Mutating an antibody Fv against an anti-sigma factor antagonist

The target was an anti-sigma factor antagonist from Planctomycetota: MTDAASVTVEQVGDASLVRLSAKRFDAESFDVLTRKLYHMIDREGCRKVVLNLQDVHYLFSESVGLLVGLEKRIKRSGCQLRLCGLRPTVRQTLEISQLHDLFEIHEDEAAALKGF

The starting antibody Fv was: VH: DVQLQESGPSLVKPSQTLSLTCSVTGDSITSDFWSWIRKFPGNRLEYMGYVLTSVLALYNPSLKSRISITRDTSKNQYYLDLNSVTTEDTATYYCANFDLDYWGQGTLVTVSA VL: DIVLTQSPATLSVTPGNSVSLSCRASQSISRILHWYQQKSHESPRLLIKYASTLDSGIPSRFSGSGSGTDFTLSINSVETEDFGMYFCQQEYGVWSTFGGGTKLEIK

Predicted structure:
Amino acid sequence: MTDAASVTVEQVGDASLVRLSAKRFDAESFDVLTRKLYHMIDREGCRKVVLNLQDVHYLFSESVGLLVGLEKRIKRSGCQLRLCGLRPTVRQTLEISQLHDLFEIHEDEAAALKGF
Amino acid sequence: DVQLQESGPSLVKPSQTLSLTCSVTGDSITSDFWSWIRKFPGNRLEYMGYVLTSVLALYNPSLKSRISITRDTSKNQYYLDLNSVTTEDTATYYCANFDLDYWGQGTLVTVSA
Amino acid sequence: DIVLTQSPATLSVTPGNSVSLSCRASQSISRILHWYQQKSHESPRLLIKYASTLDSGIPSRFSGSGSGTDFTLSINSVETEDFGMYFCQQEYGVWSTFGGGTKLEIK
């Protein structure tokens, strides 16, 4: 319980830079993140989202499914999603699961914002 | 146009494993993710789980460790295995895509001694 | 789990009249709610996505409204082919859940 998830949002042009502060991407993190994202989409019609996961140390198998669900939901809402800041373990988990190509992944926030 | 069709037994005895097949036509099984849903008598629907890749599936915690969902890309099919069934597992079982845009016709499975 | 409560459980209507079906969520789910129709011996059919967007091929007599916790499916001038079960579904939470359904039947 000491690792409560939190989310911050910074507007950069017409993109929203979203930073998840959580060591694990679990159901709590997903709930906090989706509440913030859907609030933004409902009020502002956000079309471009950069999600920075640099604080996330692990993806368990459930975590991968949650991330896939997030991607599908964001795209169905008419928004675009780019990921950045993936630690090697997190990136490797997506690659082993054969899902890394589902996502648009960039090294860091600057790379993810370029051309966005 | 994507079409889904469930197949398998209509009667299963308690403690056995319920095994169903979903055949997908009109698209490759690798182009989407695939779900199992069931409808109990009394019209309660339950999302059971889904398969993402040949090695990764996710399951509703309500089913604990009894469920397995797998796929076979060479046959363009995916499968449900539900272990240790009881009469409470009597339901109509549906296959569907991840977003629930396409549903199979459903197959009634009765669990009875 | 996010609980969806549908009311009424059964709604009897004479064809030609209009009806409204309710779905209430146990917590805010934004607009991430979908409506399905299921006729006897058929699979569910998507009617409305994201609370208010008609799916392709769905007659314009169907409409949806709501956001947050309170959602409504309306059918203007019910036709005989509209009788059956109606379910709401949320996709907001980790696991999707469904309402208990409203049976629309001829009066």

H: and L: mark the antibody's heavy and light chains, and target residues have no prefix. Numbering is sequential along each chain shown.

The site was helical. The heavy chain covered a hydrophobic patch around V64, V68, L99 and L102, while the light chain met A27, F30, L66 and the stretch from R35 to D42. Both chains reached a basic cluster formed by K72, R73 and R76. Every structure and binding verdict here came from computation rather than experiment. Each design was compared with the parent sequence, meaning the best one so far.

1. L:I32V shortened an isoleucine that rested against Y38. The calculation favored it, and it became the parent sequence. Valine kept the Y38 contact, while L:R31 gained a salt bridge with D42 and L:Y92 a backbone hydrogen bond to R73. The smaller side chain may have let the neighboring loops settle more closely onto the target.

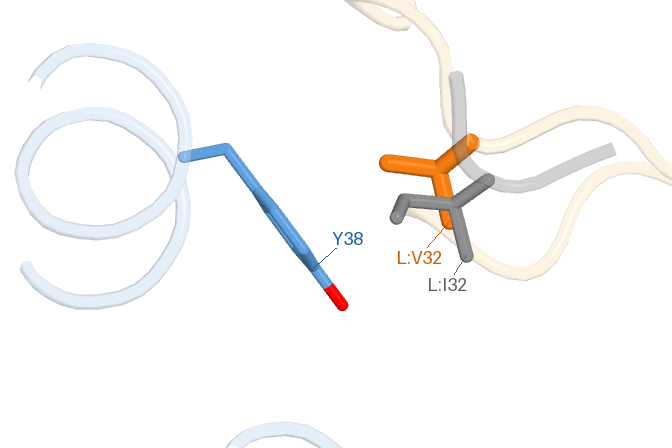
L:I32V is shown beside Y38, with the old side chain in gray, the new one in orange and the target in blue. Dashes in these pictures mark polar contacts in a single prediction; the description keeps to bonds found in a majority of the models.

2. H:T53I replaced a threonine that lay against L99 with a larger, wholly nonpolar residue. This design was disfavored and set aside. No reliable pose emerged, so the contacts could not explain the result.

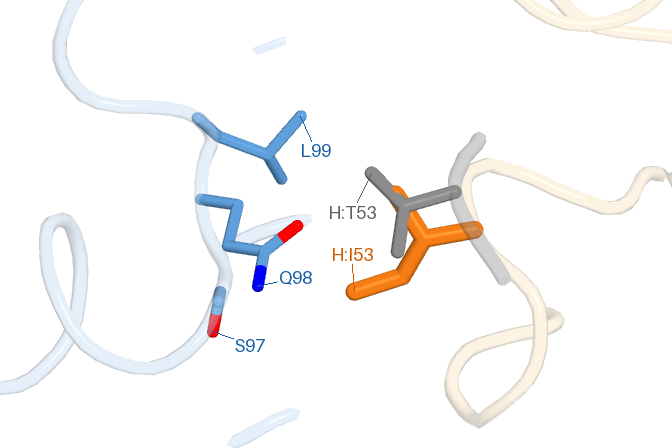
H:T53I is shown with S97, Q98 and L99.

3. L:S30N put an amide in place of a serine that by now only grazed Y38. The calculation disfavored the mutation, and the parent sequence stood. Asparagine made fuller contact with Y38 but found no other partner, perhaps too little return for partly shielding a polar group from water.

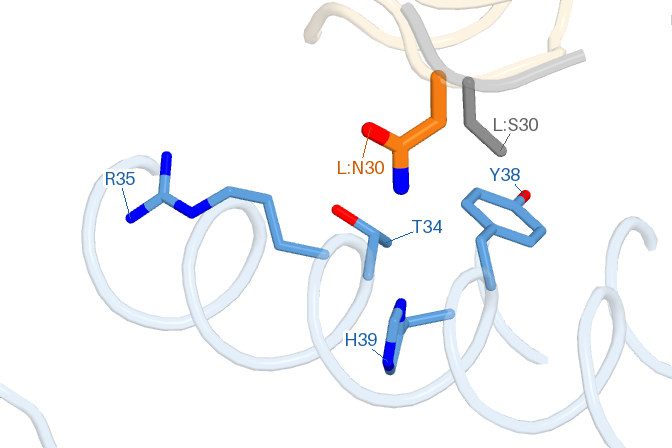
L:S30N appears with T34, R35, Y38 and H39.

4. L:S30Y exchanged the same serine, at the edge of Y38, for an aromatic residue. It was favored and carried forward. Tyrosine spread across R35, Y38, H39 and D42, and elsewhere H:D99 gained a salt bridge with R76. The broad ring probably covered helix surface that the shorter side chains could not reach.

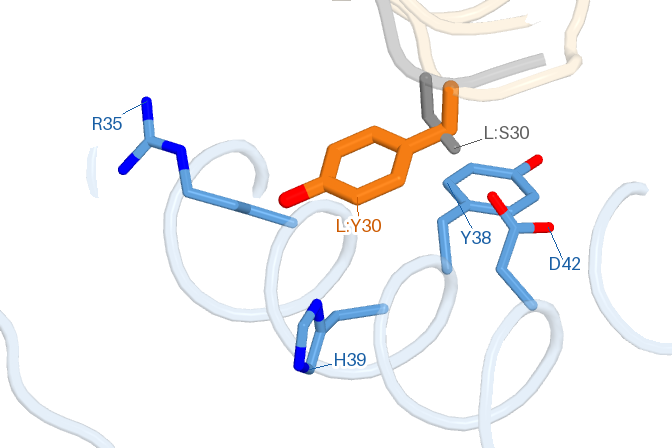
L:S30Y is drawn with R35, Y38, H39 and D42.

5. L:Y30Q swapped that ring, which spanned R35, Y38, H39 and D42, for a flexible amide. The calculation disfavored it, so tyrosine stayed. Glutamine touched Y38 and hydrogen-bonded to the backbone of R35 and H39. H:F33 gained contact with K72 and L:H34 with R76, while H:D99 lost its salt bridge with R76. The new polar contacts apparently did not make up for the ring's packing.

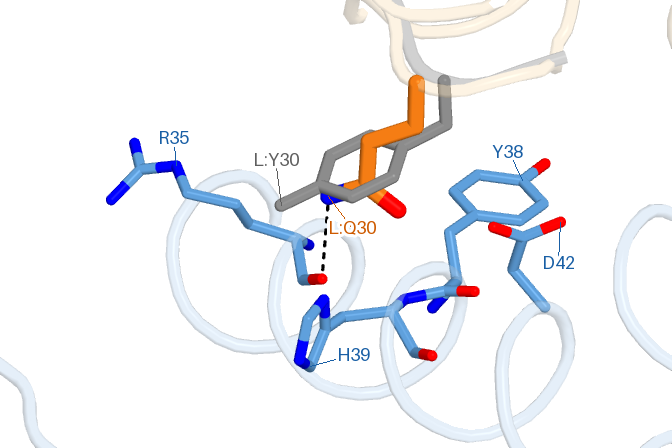
L:Y30Q is shown with R35, Y38, H39 and D42.

6. L:R31S removed a long, positively charged side chain that leaned on D42. The calculation was indifferent, and the parent sequence kept arginine. Serine formed a hydrogen bond to D42, suggesting that one modest contact had replaced another.

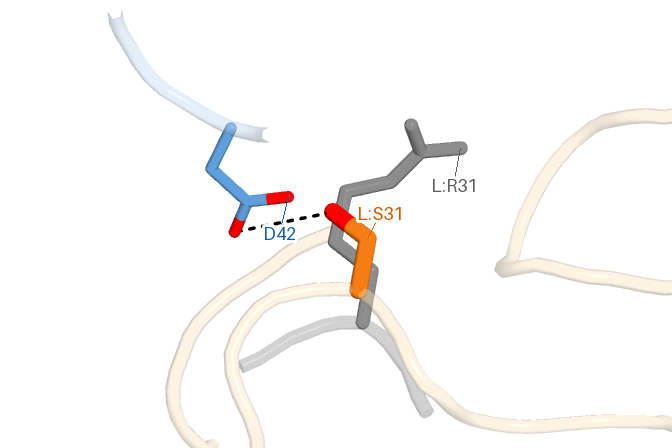
L:R31S appears beside D42.

7. H:F98L+L:G93N altered the third binding loop of each chain. The phenylalanine had lain against G69 and K72, and the glycine had made a backbone hydrogen bond to R73. The pair was strongly disfavored and was dropped. The complex could not be modelled with confidence. Losing the ring or the glycine's backbone freedom might have mattered, but neither mutation was tested alone.

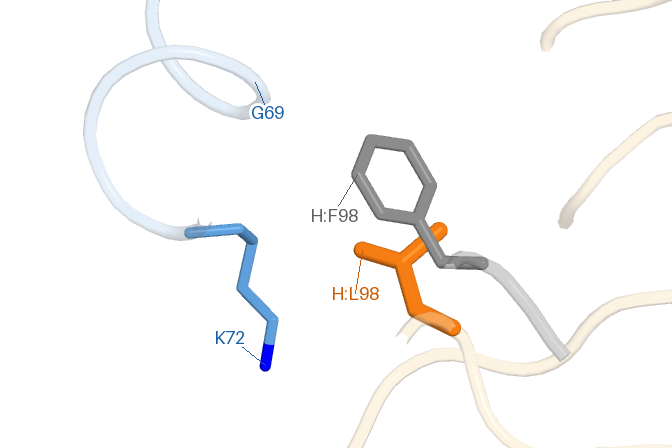
H:F98L is shown with G69 and K72.

8. L:D55E lengthened an acidic residue that had no consistent contact with the target. The design came out about level with the parent sequence and was not kept. Glutamate found no lasting partner either, so preserving the charge away from the interface probably changed little.

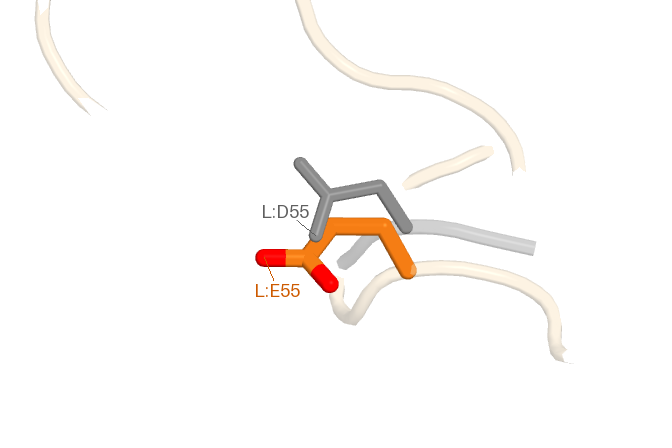
L:D55E is shown with no target residue near enough to draw.

9. L:Y50L replaced a tyrosine that pressed against R76. The calculation favored it, giving a new parent sequence. Leucine only brushed R76 and S77, but H:F33 now met K72 and L:H34 met R76. H:D99 lost its salt bridges with both K72 and R76 in this model. Removing the ring may have let these long basic side chains repack, although the mixed gains and losses gave no clear explanation.

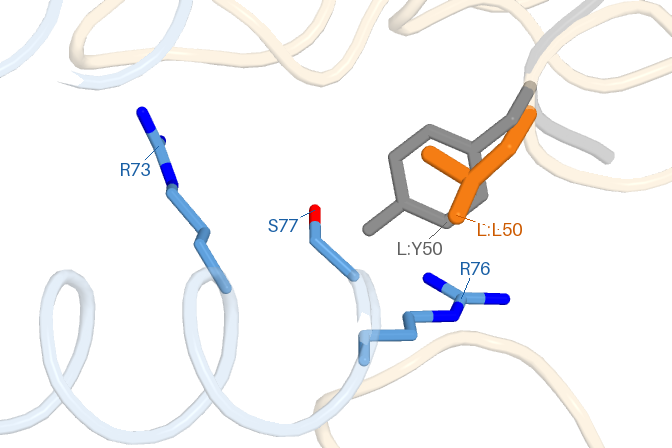
L:Y50L is drawn with R73, R76 and S77.

10. L:R31K substituted lysine for an arginine that now formed a salt bridge with D42. It was neither favored nor disfavored, and arginine remained. Lysine scarcely reached D42. Together with the earlier serine, this suggested that the salt bridge contributed little, as is common for charge pairs exposed to water.

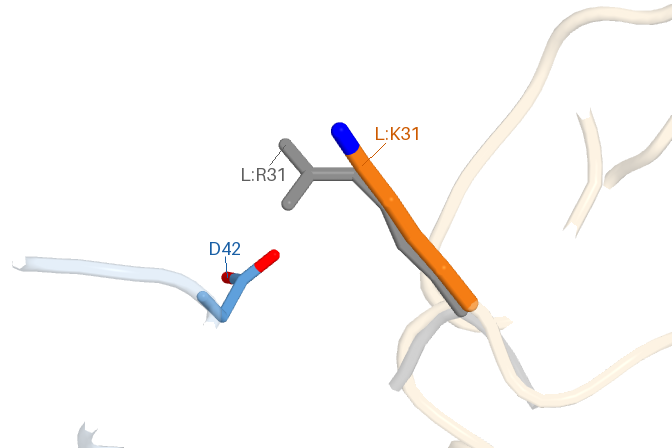
L:R31K appears beside D42.

11. L:E91D+L:Y92L made two adjacent residues smaller. Both had made backbone hydrogen bonds to R73; the glutamate also paired with R76, and the tyrosine lay against R35 and Y38. Favored by the calculation, this design became the parent sequence. Aspartate kept its backbone bond and formed a salt bridge with R73 instead of R76, while leucine retained only the Y38 contact. The shorter acid may have suited R73, but the gain could not be assigned to either mutation alone.

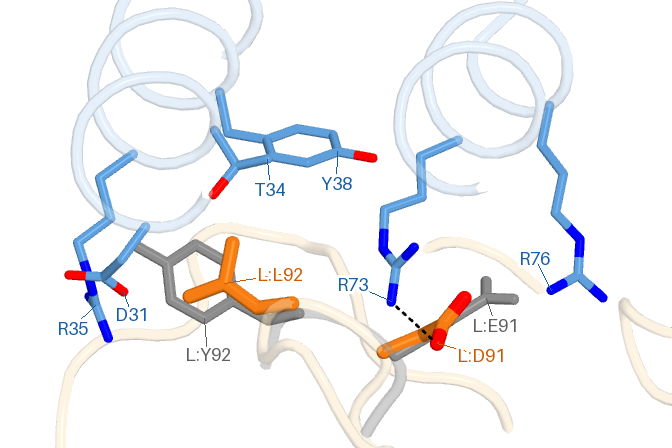
L:E91D+L:Y92L is shown with D31, T34, R35, Y38, R73 and R76.

12. H:L56K introduced a charge where leucine sat against S61 and V64. The calculation disfavored it, and leucine was retained. Lysine touched S61 and hydrogen-bonded to it, including its backbone, but left V64. Elsewhere, H:Y50 gained a hydrogen bond to the G65 backbone and L:V94 lost contact with A27. Nonpolar cover at V64 was probably worth more than the added hydrogen bonds.

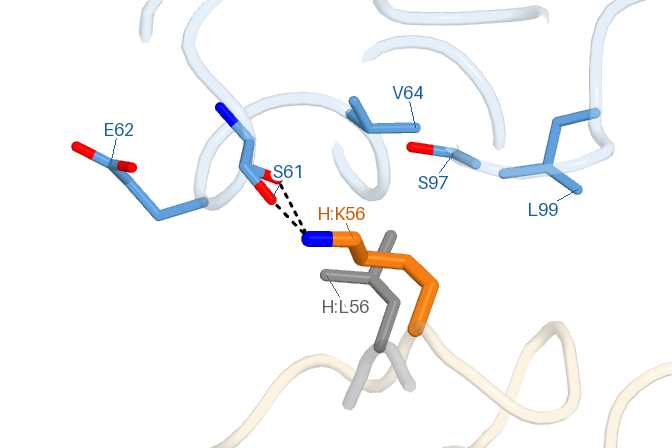
H:L56K is drawn with S61, E62, V64, S97 and L99.

13. L:Y30S+L:L92Y restored two starting residues, replacing a tyrosine that covered R35, Y38 and H39 and a leucine that touched Y38. The calculation disfavored this by a wide margin, leaving the parent sequence unchanged. Both restored residues contacted Y38, and serine hydrogen-bonded to D42, but neither covered R35 or H39. Designs 4 and 5 suggested that losing the L:Y30 ring contributed, though the share due to L:L92Y remained unknown.

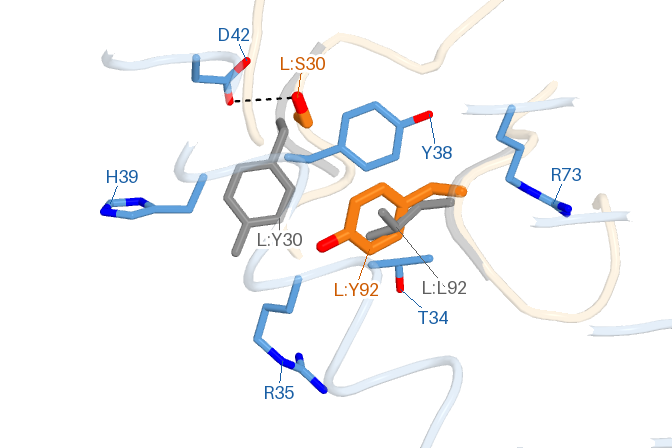
L:Y30S+L:L92Y appears with T34, R35, Y38, H39, D42 and R73.

14. H:Y50Q replaced a heavy-chain tyrosine that just skimmed G65. The result was essentially a tie, and the mutation was not adopted. Glutamine made no persistent target contact, so the ring had probably added little at this position.

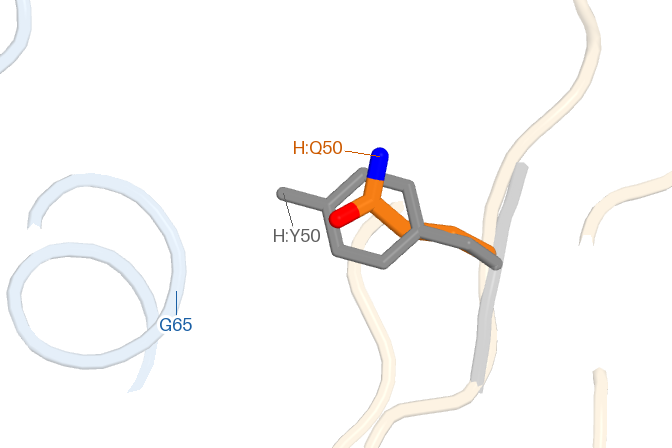
H:Y50Q is shown beside G65.

15. L:G93I added a branched side chain where glycine made a backbone hydrogen bond to R73. The calculation showed no clear preference, and glycine stayed. Isoleucine preserved that bond, while H:Y50 gained a hydrogen bond to the G65 backbone and H:L52 came against G65. The position apparently did not require glycine, although this did not establish whether the asparagine in design 7 was tolerable.

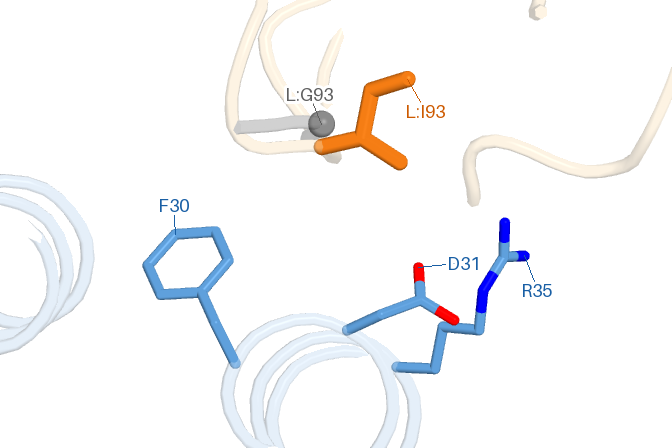
L:G93I is drawn with F30, D31 and R35.

The best sequence overall was that of design 11: VH: DVQLQESGPSLVKPSQTLSLTCSVTGDSITSDFWSWIRKFPGNRLEYMGYVLTSVLALYNPSLKSRISITRDTSKNQYYLDLNSVTTEDTATYYCANFDLDYWGQGTLVTVSA VL: DIVLTQSPATLSVTPGNSVSLSCRASQSIYRVLHWYQQKSHESPRLLIKLASTLDSGIPSRFSGSGSGTDFTLSINSVETEDFGMYFCQQDLGVWSTFGGGTKLEIK

It carried L:S30Y+L:I32V+L:Y50L+L:E91D+L:Y92L, with the heavy chain unchanged. The calculation strongly favored it over the start, and its interface was predicted with confidence.

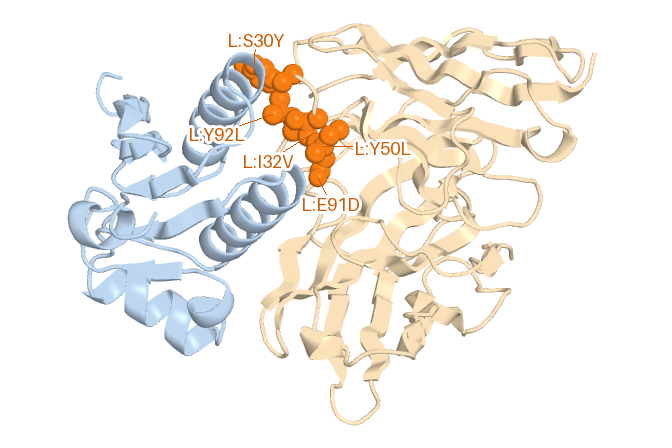
The whole final complex is shown with the target in pale blue, the antibody in pale orange and the side chains that differ from the start as orange spheres.

What did this target want from a binder? Around Y38, the predictions favored a broad aromatic residue, L:Y30, reaching R35 and H39 as well. Beside it sat the aliphatic L:V32 and L:L92, the latter adopted only as part of a pair. The basic cluster was met by acids: in the final model, H:D32 and H:D99 paired with K72, L:D91 with R73, and H:D101 with R76. H:F33 and H:F98 lay against K72, L:H34 engaged R76, and L:D91 and L:G93 made backbone hydrogen bonds to R73. Near R76 and S77, L:L50 was preferred to tyrosine.

The hydrophobic surfaces were covered mainly by nonpolar side chains, with H:F33, H:L52, H:T53 and H:L56 over the patch around V68 and L99, and L:V94 against A27, F30 and L66. Many interface residues were never varied, so their roles rested on the model alone. The substitutions tried singly at L:R31, L:D55, L:G93 and H:Y50 made little difference. The predictions argued against serine or an amide in place of L:Y30, lysine at H:L56, isoleucine at H:T53, and the combination H:F98L+L:G93N. Overall, they favored keeping well-fitted packing over trading it for extra hydrogen bonds.